The site on this DUF4288 domain-containing protein from Gammaproteobacteria posed a problem of mixed chemistry. Aromatic side chains lay along its strands, interspersed with acidic and basic residues and with backbone groups available for hydrogen bonding. A partner had to cover the rings without depriving their polar neighbours of the bonds they would otherwise make with water.

Target sequence: MKNRYAAKLLFQFRIVTSGRTNKVRDIEERIIICAQENAELAYKYSKSYGIESEYHYKNDSGGKVFFEFIGVIDLLHLGNETTKEEVWYDIRRAVNPMERRKKLVPAKHELSAFRK

Starting binder, a 91-residue minibinder: GRTREELLADLADVLTNLLKYAKAAADSGRGRDDIAKEAFRGNIRQALQELFGDDASRFSDALDELMRQVDAGELTKANLEEFLEMVREAV

The predicted pose of the binder on its target:
Amino acid sequence: MKNRYAAKLLFQFRIVTSGRTNKVRDIEERIIICAQENAELAYKYSKSYGIESEYHYKNDSGGKVFFEFIGVIDLLHLGNETTKEEVWYDIRRAVNPMERRKKLVPAKHELSAFRK
Amino acid sequence: GRTREELLADLADVLTNLLKYAKAAADSGRGRDDIAKEAFRGNIRQALQELFGDDASRFSDALDELMRQVDAGELTKANLEEFLEMVREAV
Repeated sequence: MKNRYAAKLLFQFRIVTSGRTNKVRDIEERIIICAQENAELAYKYSKSYGIESEYHYKNDSGGKVFFEFIGVIDLLHLGNETTKEEVWYDIRRAVNPMERRKKLVPAKHELSAFRK
Repeated sequence: GRTREELLADLADVLTNLLKYAKAAADSGRGRDDIAKEAFRGNIRQALQELFGDDASRFSDALDELMRQVDAGELTKANLEEFLEMVREAV
């Protein structure tokens, strides 16, 4: 029987210009969902997905940009208790989170889907 | 001096990477990153310029259609091979 897993993947954008590479790099965290028989297979699938997603191009400044897979930074078994709608969870402790809502919760227009 | 064959190989490489980019963009819900897309357009245009010089502009409509396919999530390996074959026949 296959189980649902969510994997959090880490990528970087590395720029090489005239043999030098940038040290401050943009990263992308990507969550993917897969159905695999066990965690080992889900991990292998997630690594292959990351490697297959790599690409490169030349920017307009003569540099070469490499979009590179760094690794799987977390892998969750979603189990039978999660619905198709729940794709990730993280349970942790925080001090007075509701009282700090203005700091913890972005305004609607700050969310990526609403930015122009 | 690069040979014609080396220039065609460079174009094929750019197109292969465009496909990988486009598949990732189509598989995620993330917003468009116009920087990479426009860089791919420029990379292809530059490769065509190296092959054809001033005549490279003859491929402008084909390149626009390729980029439309990227935007629409419709780019396929077959579309890329068709584009590359059109270029090869023009060489």

All structures and binding effects described here were computed, not measured, and the predictions may be mistaken.

Two binder helices faced the site. From the first, Asn17 met the target's Tyr55 and His56, and Tyr21 lay against Tyr55. From the second, Ala36, Ala39 and Phe40 touched the target's Tyr57, with Phe40 also reaching Tyr55, while Asn43 hydrogen-bonded to the backbone of target Lys58. In the intervening loop, the binder's Arg30 paired with target Glu28. Each mutant carried one substitution in the best binder so far, the incumbent, and was compared with it.

## Mutant 1: glutamine at position 40

The predicted effect of Phe40→Gln was strongly negative. The phenylalanine, on the second helix, had rested against both Tyr55 and Tyr57 of the target, whereas the mutant could not be placed with confidence. A flexible amide was probably a poor replacement for a broad nonpolar face against two rings.

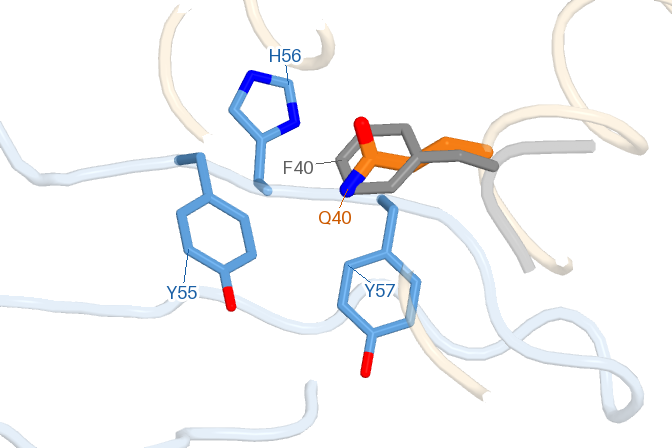
Phe40→Gln near target Tyr55, His56 and Tyr57, with the old side chain gray, the new one orange and target residues blue. Here and below, any dashes link polar atoms that lie close in one sampled model; the discussion ignores those that don't recur across predictions.

## Mutant 2: histidine at position 17

Asn17→His left predicted binding essentially unchanged. Like asparagine, histidine on the first helix contacted target Tyr55 and His56 and hydrogen-bonded to both the backbone and side chain of His56. Both residues can donate and accept hydrogen bonds, which may explain their equivalence. Binder Lys20 gained a bond to the backbone of target Glu54 without evident benefit, and Asn17 was retained.

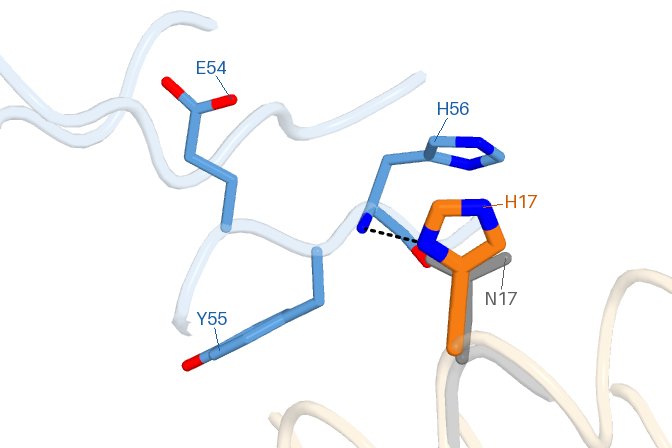
Asn17→His with target Glu54, Tyr55 and His56.

## Mutant 3: tryptophan at position 40

Phe40→Trp gave a poorer predicted binder. The packing against target Tyr55 and Tyr57 gave way to an uncertain binding arrangement. Aromatic character alone was evidently insufficient, perhaps because the larger indole did not fit the space occupied by a phenyl ring.

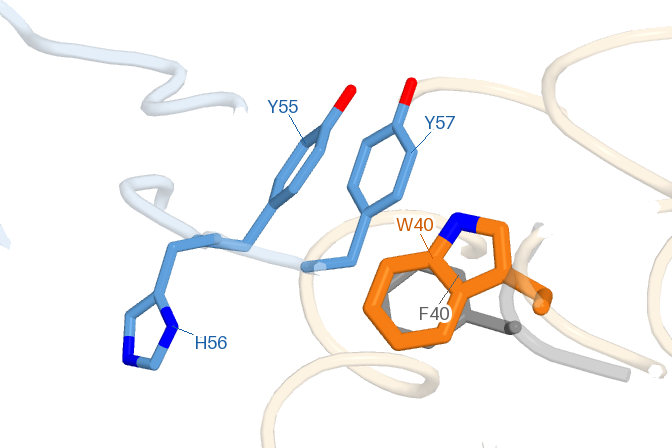
Phe40→Trp beside target Tyr55, His56 and Tyr57.

## Mutant 4: lysine at position 40

With Phe40→Lys, the binder was predicted to bind much more weakly. No dependable model of the complex emerged. Lysine removed the ring that had covered the target's two tyrosines and introduced a charge that would presumably be costly to bury there.

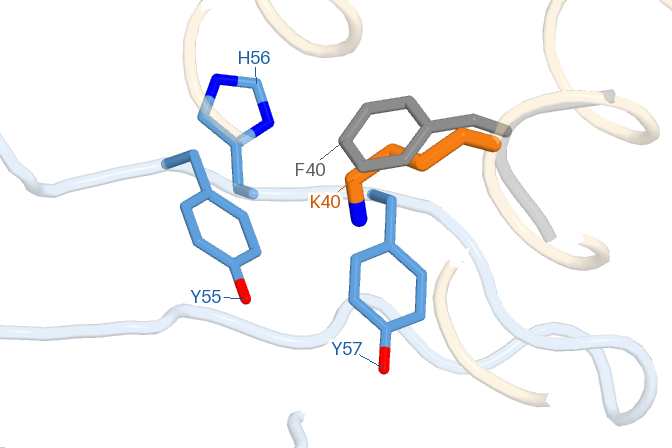
Phe40→Lys, with the mutant laid onto the earlier design's pose, near target Tyr55, His56 and Tyr57.

## Mutant 5: leucine at position 17

Asn17→Leu had a large negative predicted effect. The mutant's position on the target became uncertain. Leucine is close to asparagine in size, but its side chain cannot make either hydrogen bond to target His56. Since histidine had been tolerated, the likely requirement was hydrogen bonding rather than one exact shape.

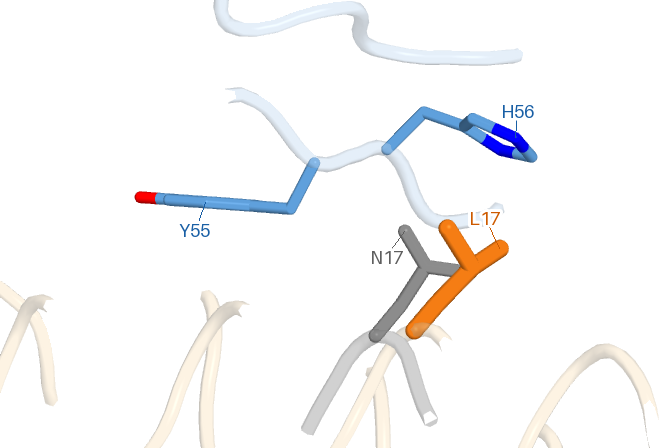
Asn17→Leu next to target Tyr55 and His56.

## Mutant 6: leucine at position 39

The Ala39→Leu mutant was predicted to bind more weakly. Alanine's methyl group had touched target Tyr57 from the second helix, but with leucine no reliable placement was found. The helix may have approached too closely here to accommodate three more carbons.

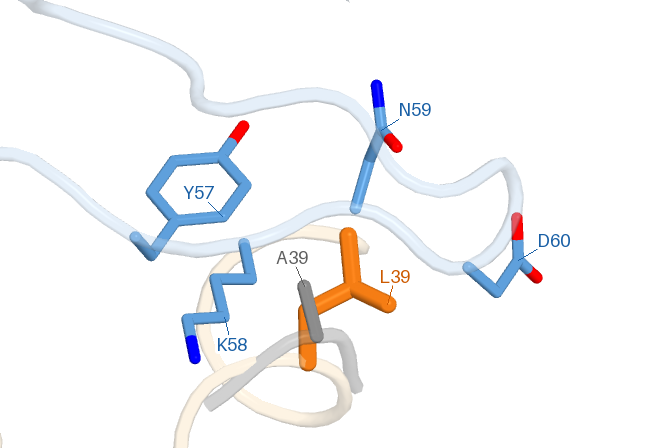
Ala39→Leu with target Tyr57, Lys58, Asn59 and Asp60.

## Mutant 7: phenylalanine at position 21

For Tyr21→Phe, the predicted effect was positive. Both rings packed from the first helix against target Tyr55, so the contacts did not explain the difference. The tyrosine hydroxyl had no hydrogen-bond partner on the target, and removing it may have spared the cost of partly burying a polar group. This mutant became the incumbent.

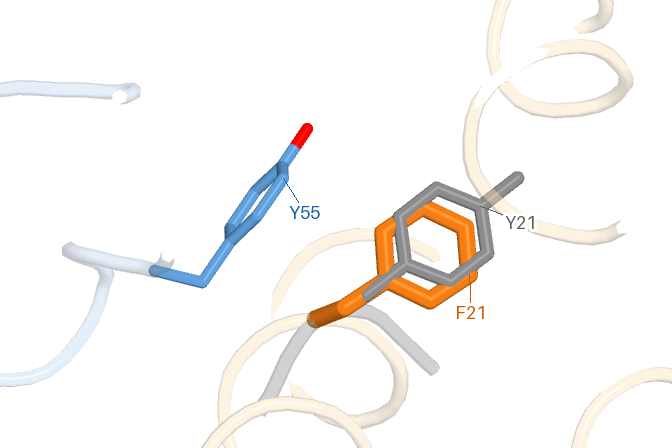
Tyr21→Phe against target Tyr55.

## Mutant 8: lysine at position 40, with Phe21

Phe40→Lys, now made alongside Phe21, produced a far poorer predicted binder. Again, a defined contact with target Tyr55 and Tyr57 was replaced by an unresolved arrangement. The change at position 21 apparently could not compensate for exchanging this second ring for a charged chain.

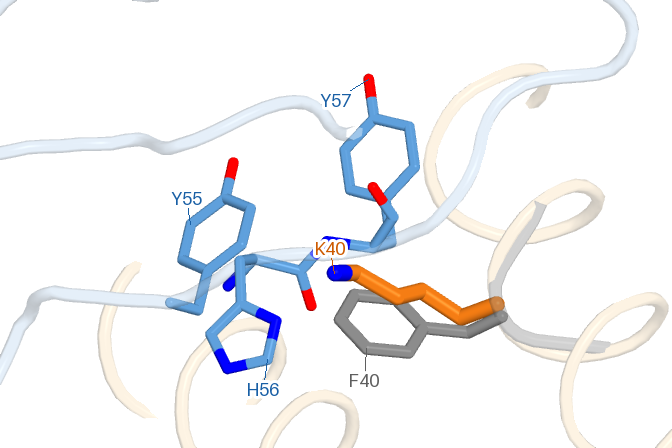
Phe40→Lys, with the mutant superimposed on the earlier design's pose, beside target Tyr55, His56 and Tyr57.

## Mutant 9: tryptophan at position 43

Asn43→Trp was predicted to weaken binding greatly. Asparagine on the second helix had hydrogen-bonded to the backbone of target Lys58, and the mutant yielded no trustworthy complex. A compact amide can approach a strand closely, as a bulky indole probably could not, although crowding and loss of the bond could not be separated.

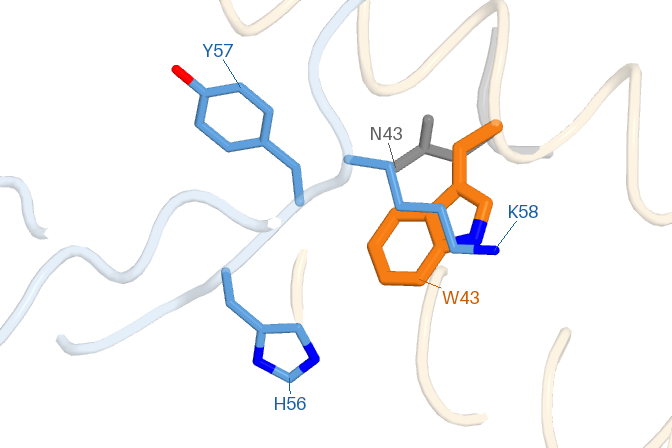
Asn43→Trp near target His56, Tyr57 and Lys58.

## Mutant 10: leucine at position 30

The predicted effect of Arg30→Leu in the binder's loop was negative. The arginine had packed against target Glu28 and formed a salt bridge with it, while also lying near the target's own Arg30. Leucine made no persistent contact. Relief from the nearby positive charge seemingly did not repay the lost attraction.

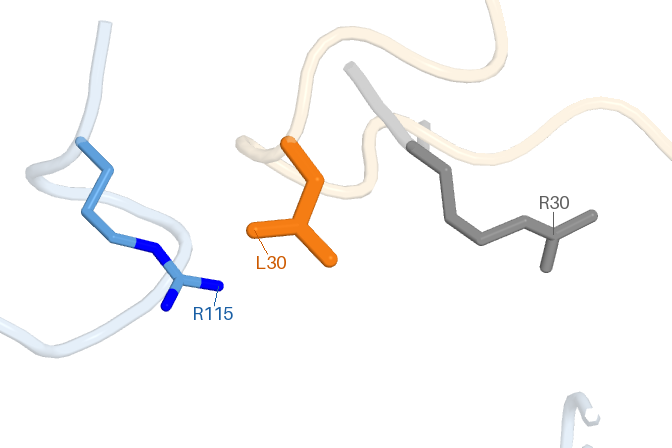
Binder Arg30→Leu, with the old binder laid onto the new pose and target Arg115 drawn.

## Mutant 11: glutamine at position 24

Ala24→Gln was predicted to bind more tightly than the incumbent. From the first helix, alanine had only grazed target Arg30. Glutamine hydrogen-bonded to that arginine and to the backbone of target Ser53, and packed against Ser53 and Tyr55. Its length and neutral amide seemed well suited to bridging these polar groups.

Elsewhere, binder Lys20 gained a hydrogen bond to the backbone of target Glu54, and binder Arg32 a salt bridge to target Asp26, so part of the benefit may have been indirect. Gln24 joined Phe21 in the incumbent.

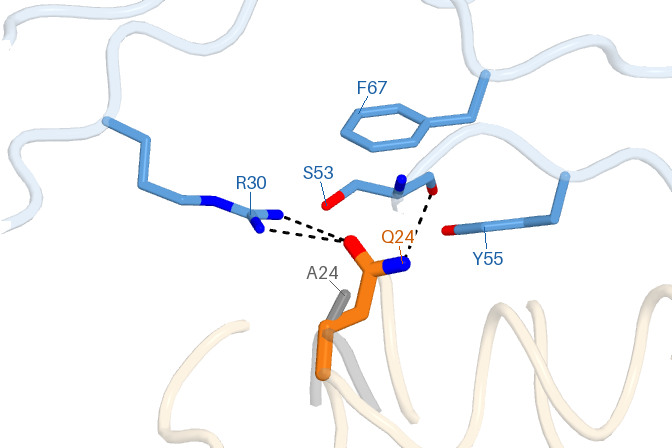
Ala24→Gln among target Arg30, Ser53, Tyr55 and Phe67.

## Mutant 12: tyrosine at position 30

Arg30→Tyr made the loop mutant a poorer predicted binder. The salt bridge to target Glu28 disappeared, and tyrosine found no lasting partner. Binder Arg32 also lost its contacts with target Phe13 and Asp26. Together with the leucine result, this suggested that arginine's charge or reach helped hold this region against the target.

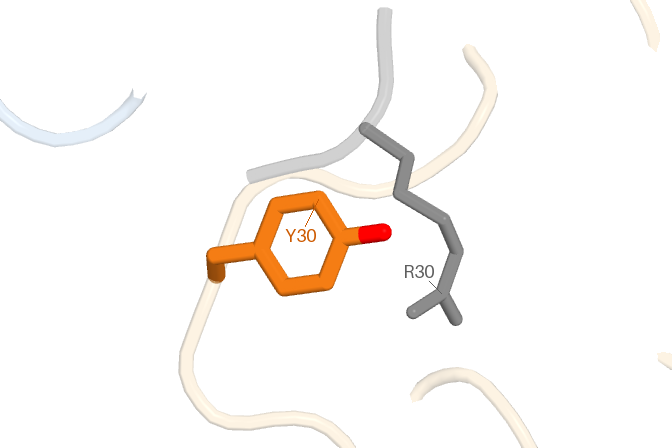
Binder Arg30→Tyr, with the old binder laid onto the new pose and no target residue near enough to draw.

## Mutant 13: alanine at position 32

After Arg32→Ala, the binder was predicted to bind more weakly. This arginine on the second helix had both packed on target Phe13 and paired with target Asp26, tasks suited to a long chain ending in a positive charge. Alanine did neither. Binder Gln24 also lost its bond to the backbone of target Ser53, suggesting that the disturbance spread.

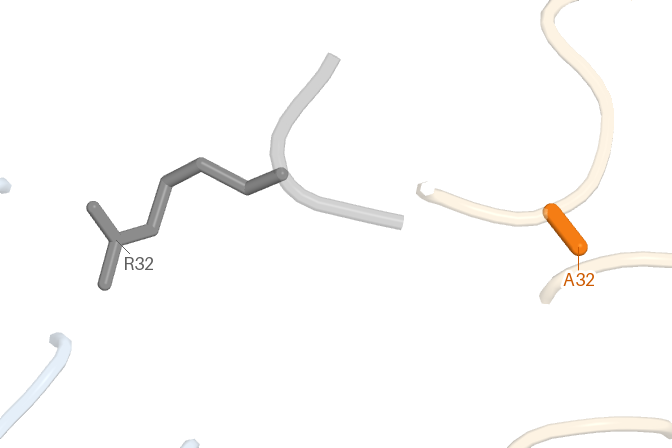
Arg32→Ala, with the old binder placed on the new pose and no target residue close enough to show.

## Mutant 14: glycine at position 40

The predicted effect of Phe40→Gly was severely negative. Glycine kept no stable contact where the ring had met target Tyr55 and Tyr57. Binder Asn17 lost its bond to the target's His56 side chain, and Gln24 lost both of its hydrogen bonds.

New contacts appeared, from binder Asp13 to target His56, from binder Asp33 to target Tyr55, and between the two Arg30 residues, but did not compensate. Removing the ring probably let the interface shift, and glycine may also have loosened the helix.

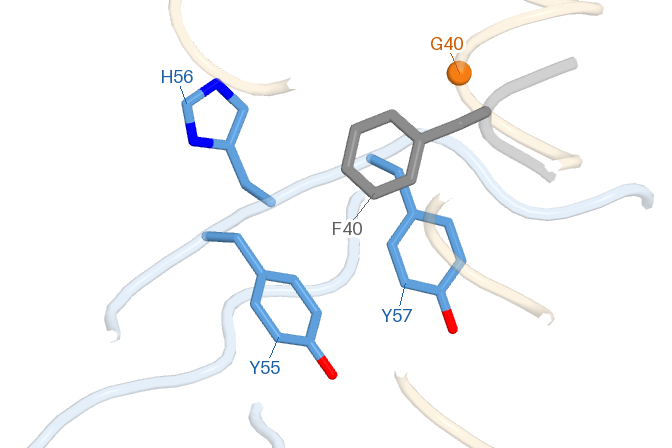
Phe40→Gly opposite target Tyr55, His56 and Tyr57.

## Mutant 15: isoleucine at position 40

Phe40→Ile yielded a poorer predicted binder. In place of packing on both tyrosines, isoleucine only brushed target His56 and Tyr57. Binder Ala36 gained contact with target Tyr55, but Asn17, Lys20 and Gln24 each lost a hydrogen bond, to the target's His56, Glu54 and Ser53 respectively. The penalty was smaller than with glutamine, lysine or glycine, suggesting that nonpolar bulk helped but could not replace the phenyl ring's shape.

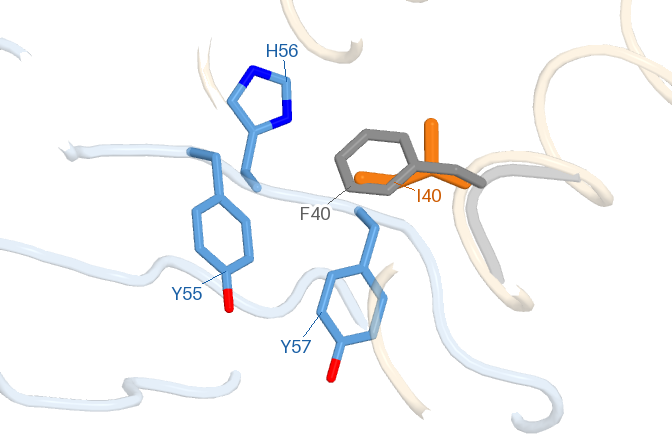
Phe40→Ile alongside target Tyr55, His56 and Tyr57.

## Mutant 16: threonine at position 21

The Phe21→Thr mutant was predicted to bind far more weakly. Threonine scarcely reached target Tyr55, against which the ring had packed. Binder Arg32 left target Phe13 and Asp26 and paired with target Glu28 instead. A short polar side chain apparently gave Tyr55 too little cover to preserve the surrounding arrangement.

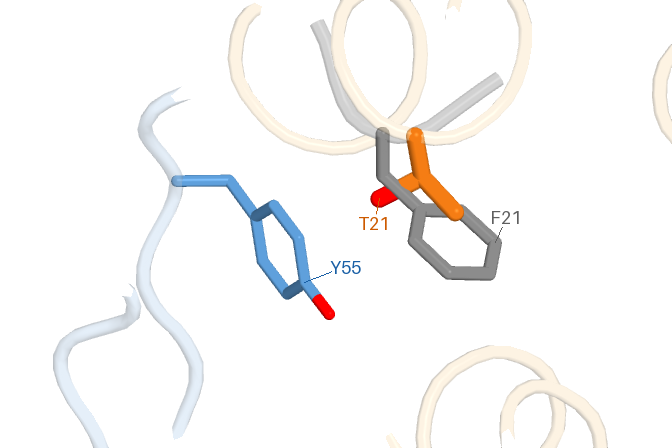
Phe21→Thr facing target Tyr55.

## Mutant 17: methionine at position 36

Ala36→Met had a negative predicted effect. Alanine on the second helix had touched only target Tyr57, whereas methionine reached Phe13, Tyr55 and Tyr57. Binder Gln24, however, lost its packing on Tyr55. The wider contact did not explain the result; the long, flexible chain may have been costly to immobilize or may have displaced its neighbours.

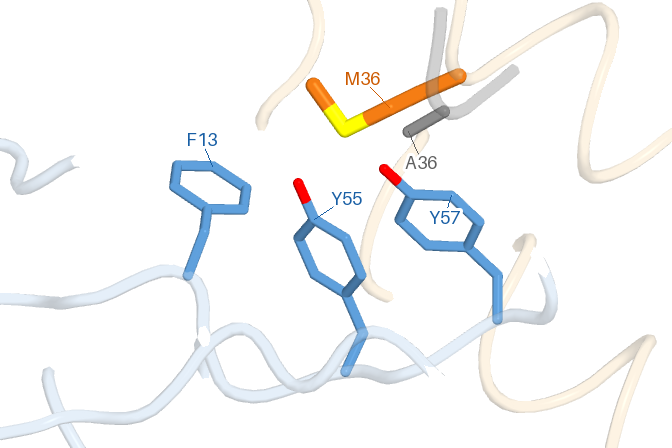
Ala36→Met amid target Phe13, Tyr55 and Tyr57.

## Mutant 18: tyrosine at position 21

With Phe21→Tyr, the predicted effect was negative. The restored tyrosine still packed on target Tyr55, while binder Arg32 lost its salt bridge to target Asp26. The preference for phenylalanine thus held both with and without Gln24, consistent with a hydroxyl that gained nothing in this environment.

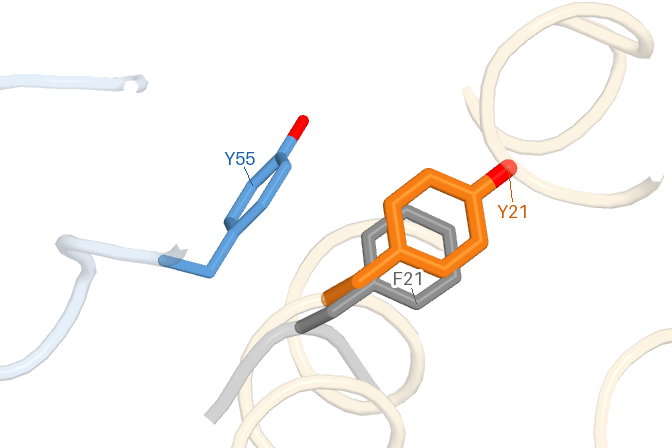
Phe21→Tyr beside target Tyr55.

## Mutant 19: isoleucine at position 36

Ala36→Ile gave a better predicted binder. Isoleucine extended alanine's contact with target Tyr57 to include Phe13 and Tyr55, with no losses elsewhere. Methionine had touched the same three rings, so the identity of the partners could not account for the difference. The shorter, branched and less flexible side chain probably filled the space more snugly. Ile36 was kept.

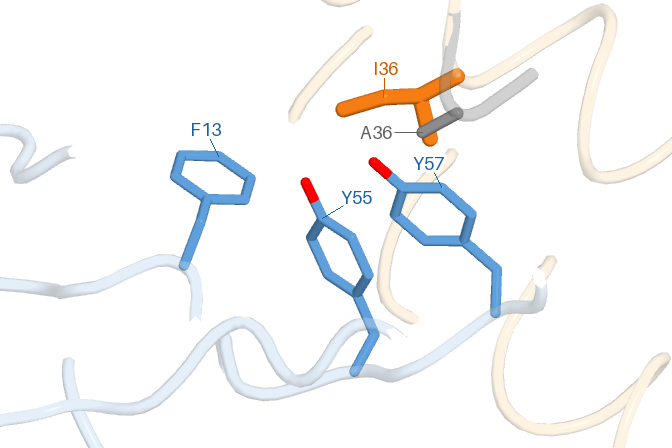
Ala36→Ile among target Phe13, Tyr55 and Tyr57.

## What the target asked of a binder

The best design overall carried Tyr21→Phe/Ala24→Gln/Ala36→Ile. It was a far better predicted binder than the starting design, and its interface was modelled with confidence.

Final sequence: GRTREELLADLADVLTNLLKFAKQAADSGRGRDDIIKEAFRGNIRQALQELFGDDASRFSDALDELMRQVDAGELTKANLEEFLEMVREAV

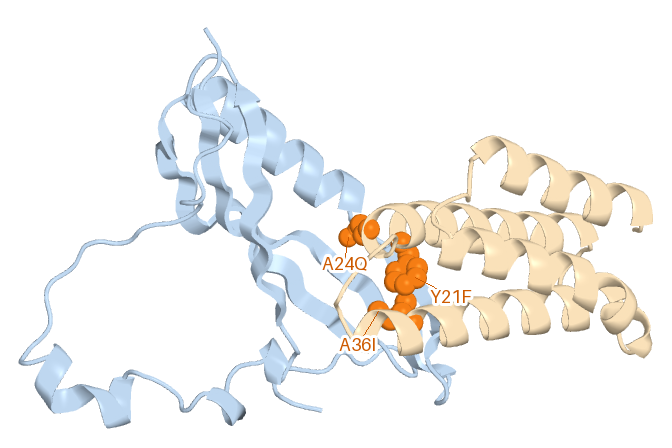
The final complex, with the target pale blue, the binder pale orange and the side chains that differ from the start shown as orange spheres.

The predictions favored a closely fitted nonpolar cover for the target's Phe13, Tyr55 and Tyr57. On the binder, this meant phenylalanine at positions 21 and 40, isoleucine at 36 and a small alanine at 39. Position 40 accepted none of the replacements tried, whether larger, smaller, polar or charged.

Around this core, the models favored hydrogen bonds that included the target's backbone: asparagine or histidine at binder position 17 for His56, glutamine at 24 for Ser53 and the Arg30 side chain, and asparagine at 43 for Lys58. Binder Asp13 and Lys20 also bonded to target His56 and Glu54 in the final model, but their contributions were not tested directly.

At the edge, arginine was preferred at binder position 32, where it met target Phe13 and Asp26. It was also preferred at binder position 30, though less clearly explained, since the salt bridge to target Glu28 was absent from the final model.

The changes to avoid, on these predictions, were nonpolar replacements for the hydrogen-bonding residues, loss of either arginine, added bulk at 39, a long flexible chain at 36, and polar groups or lost ring surface at 21 and 40.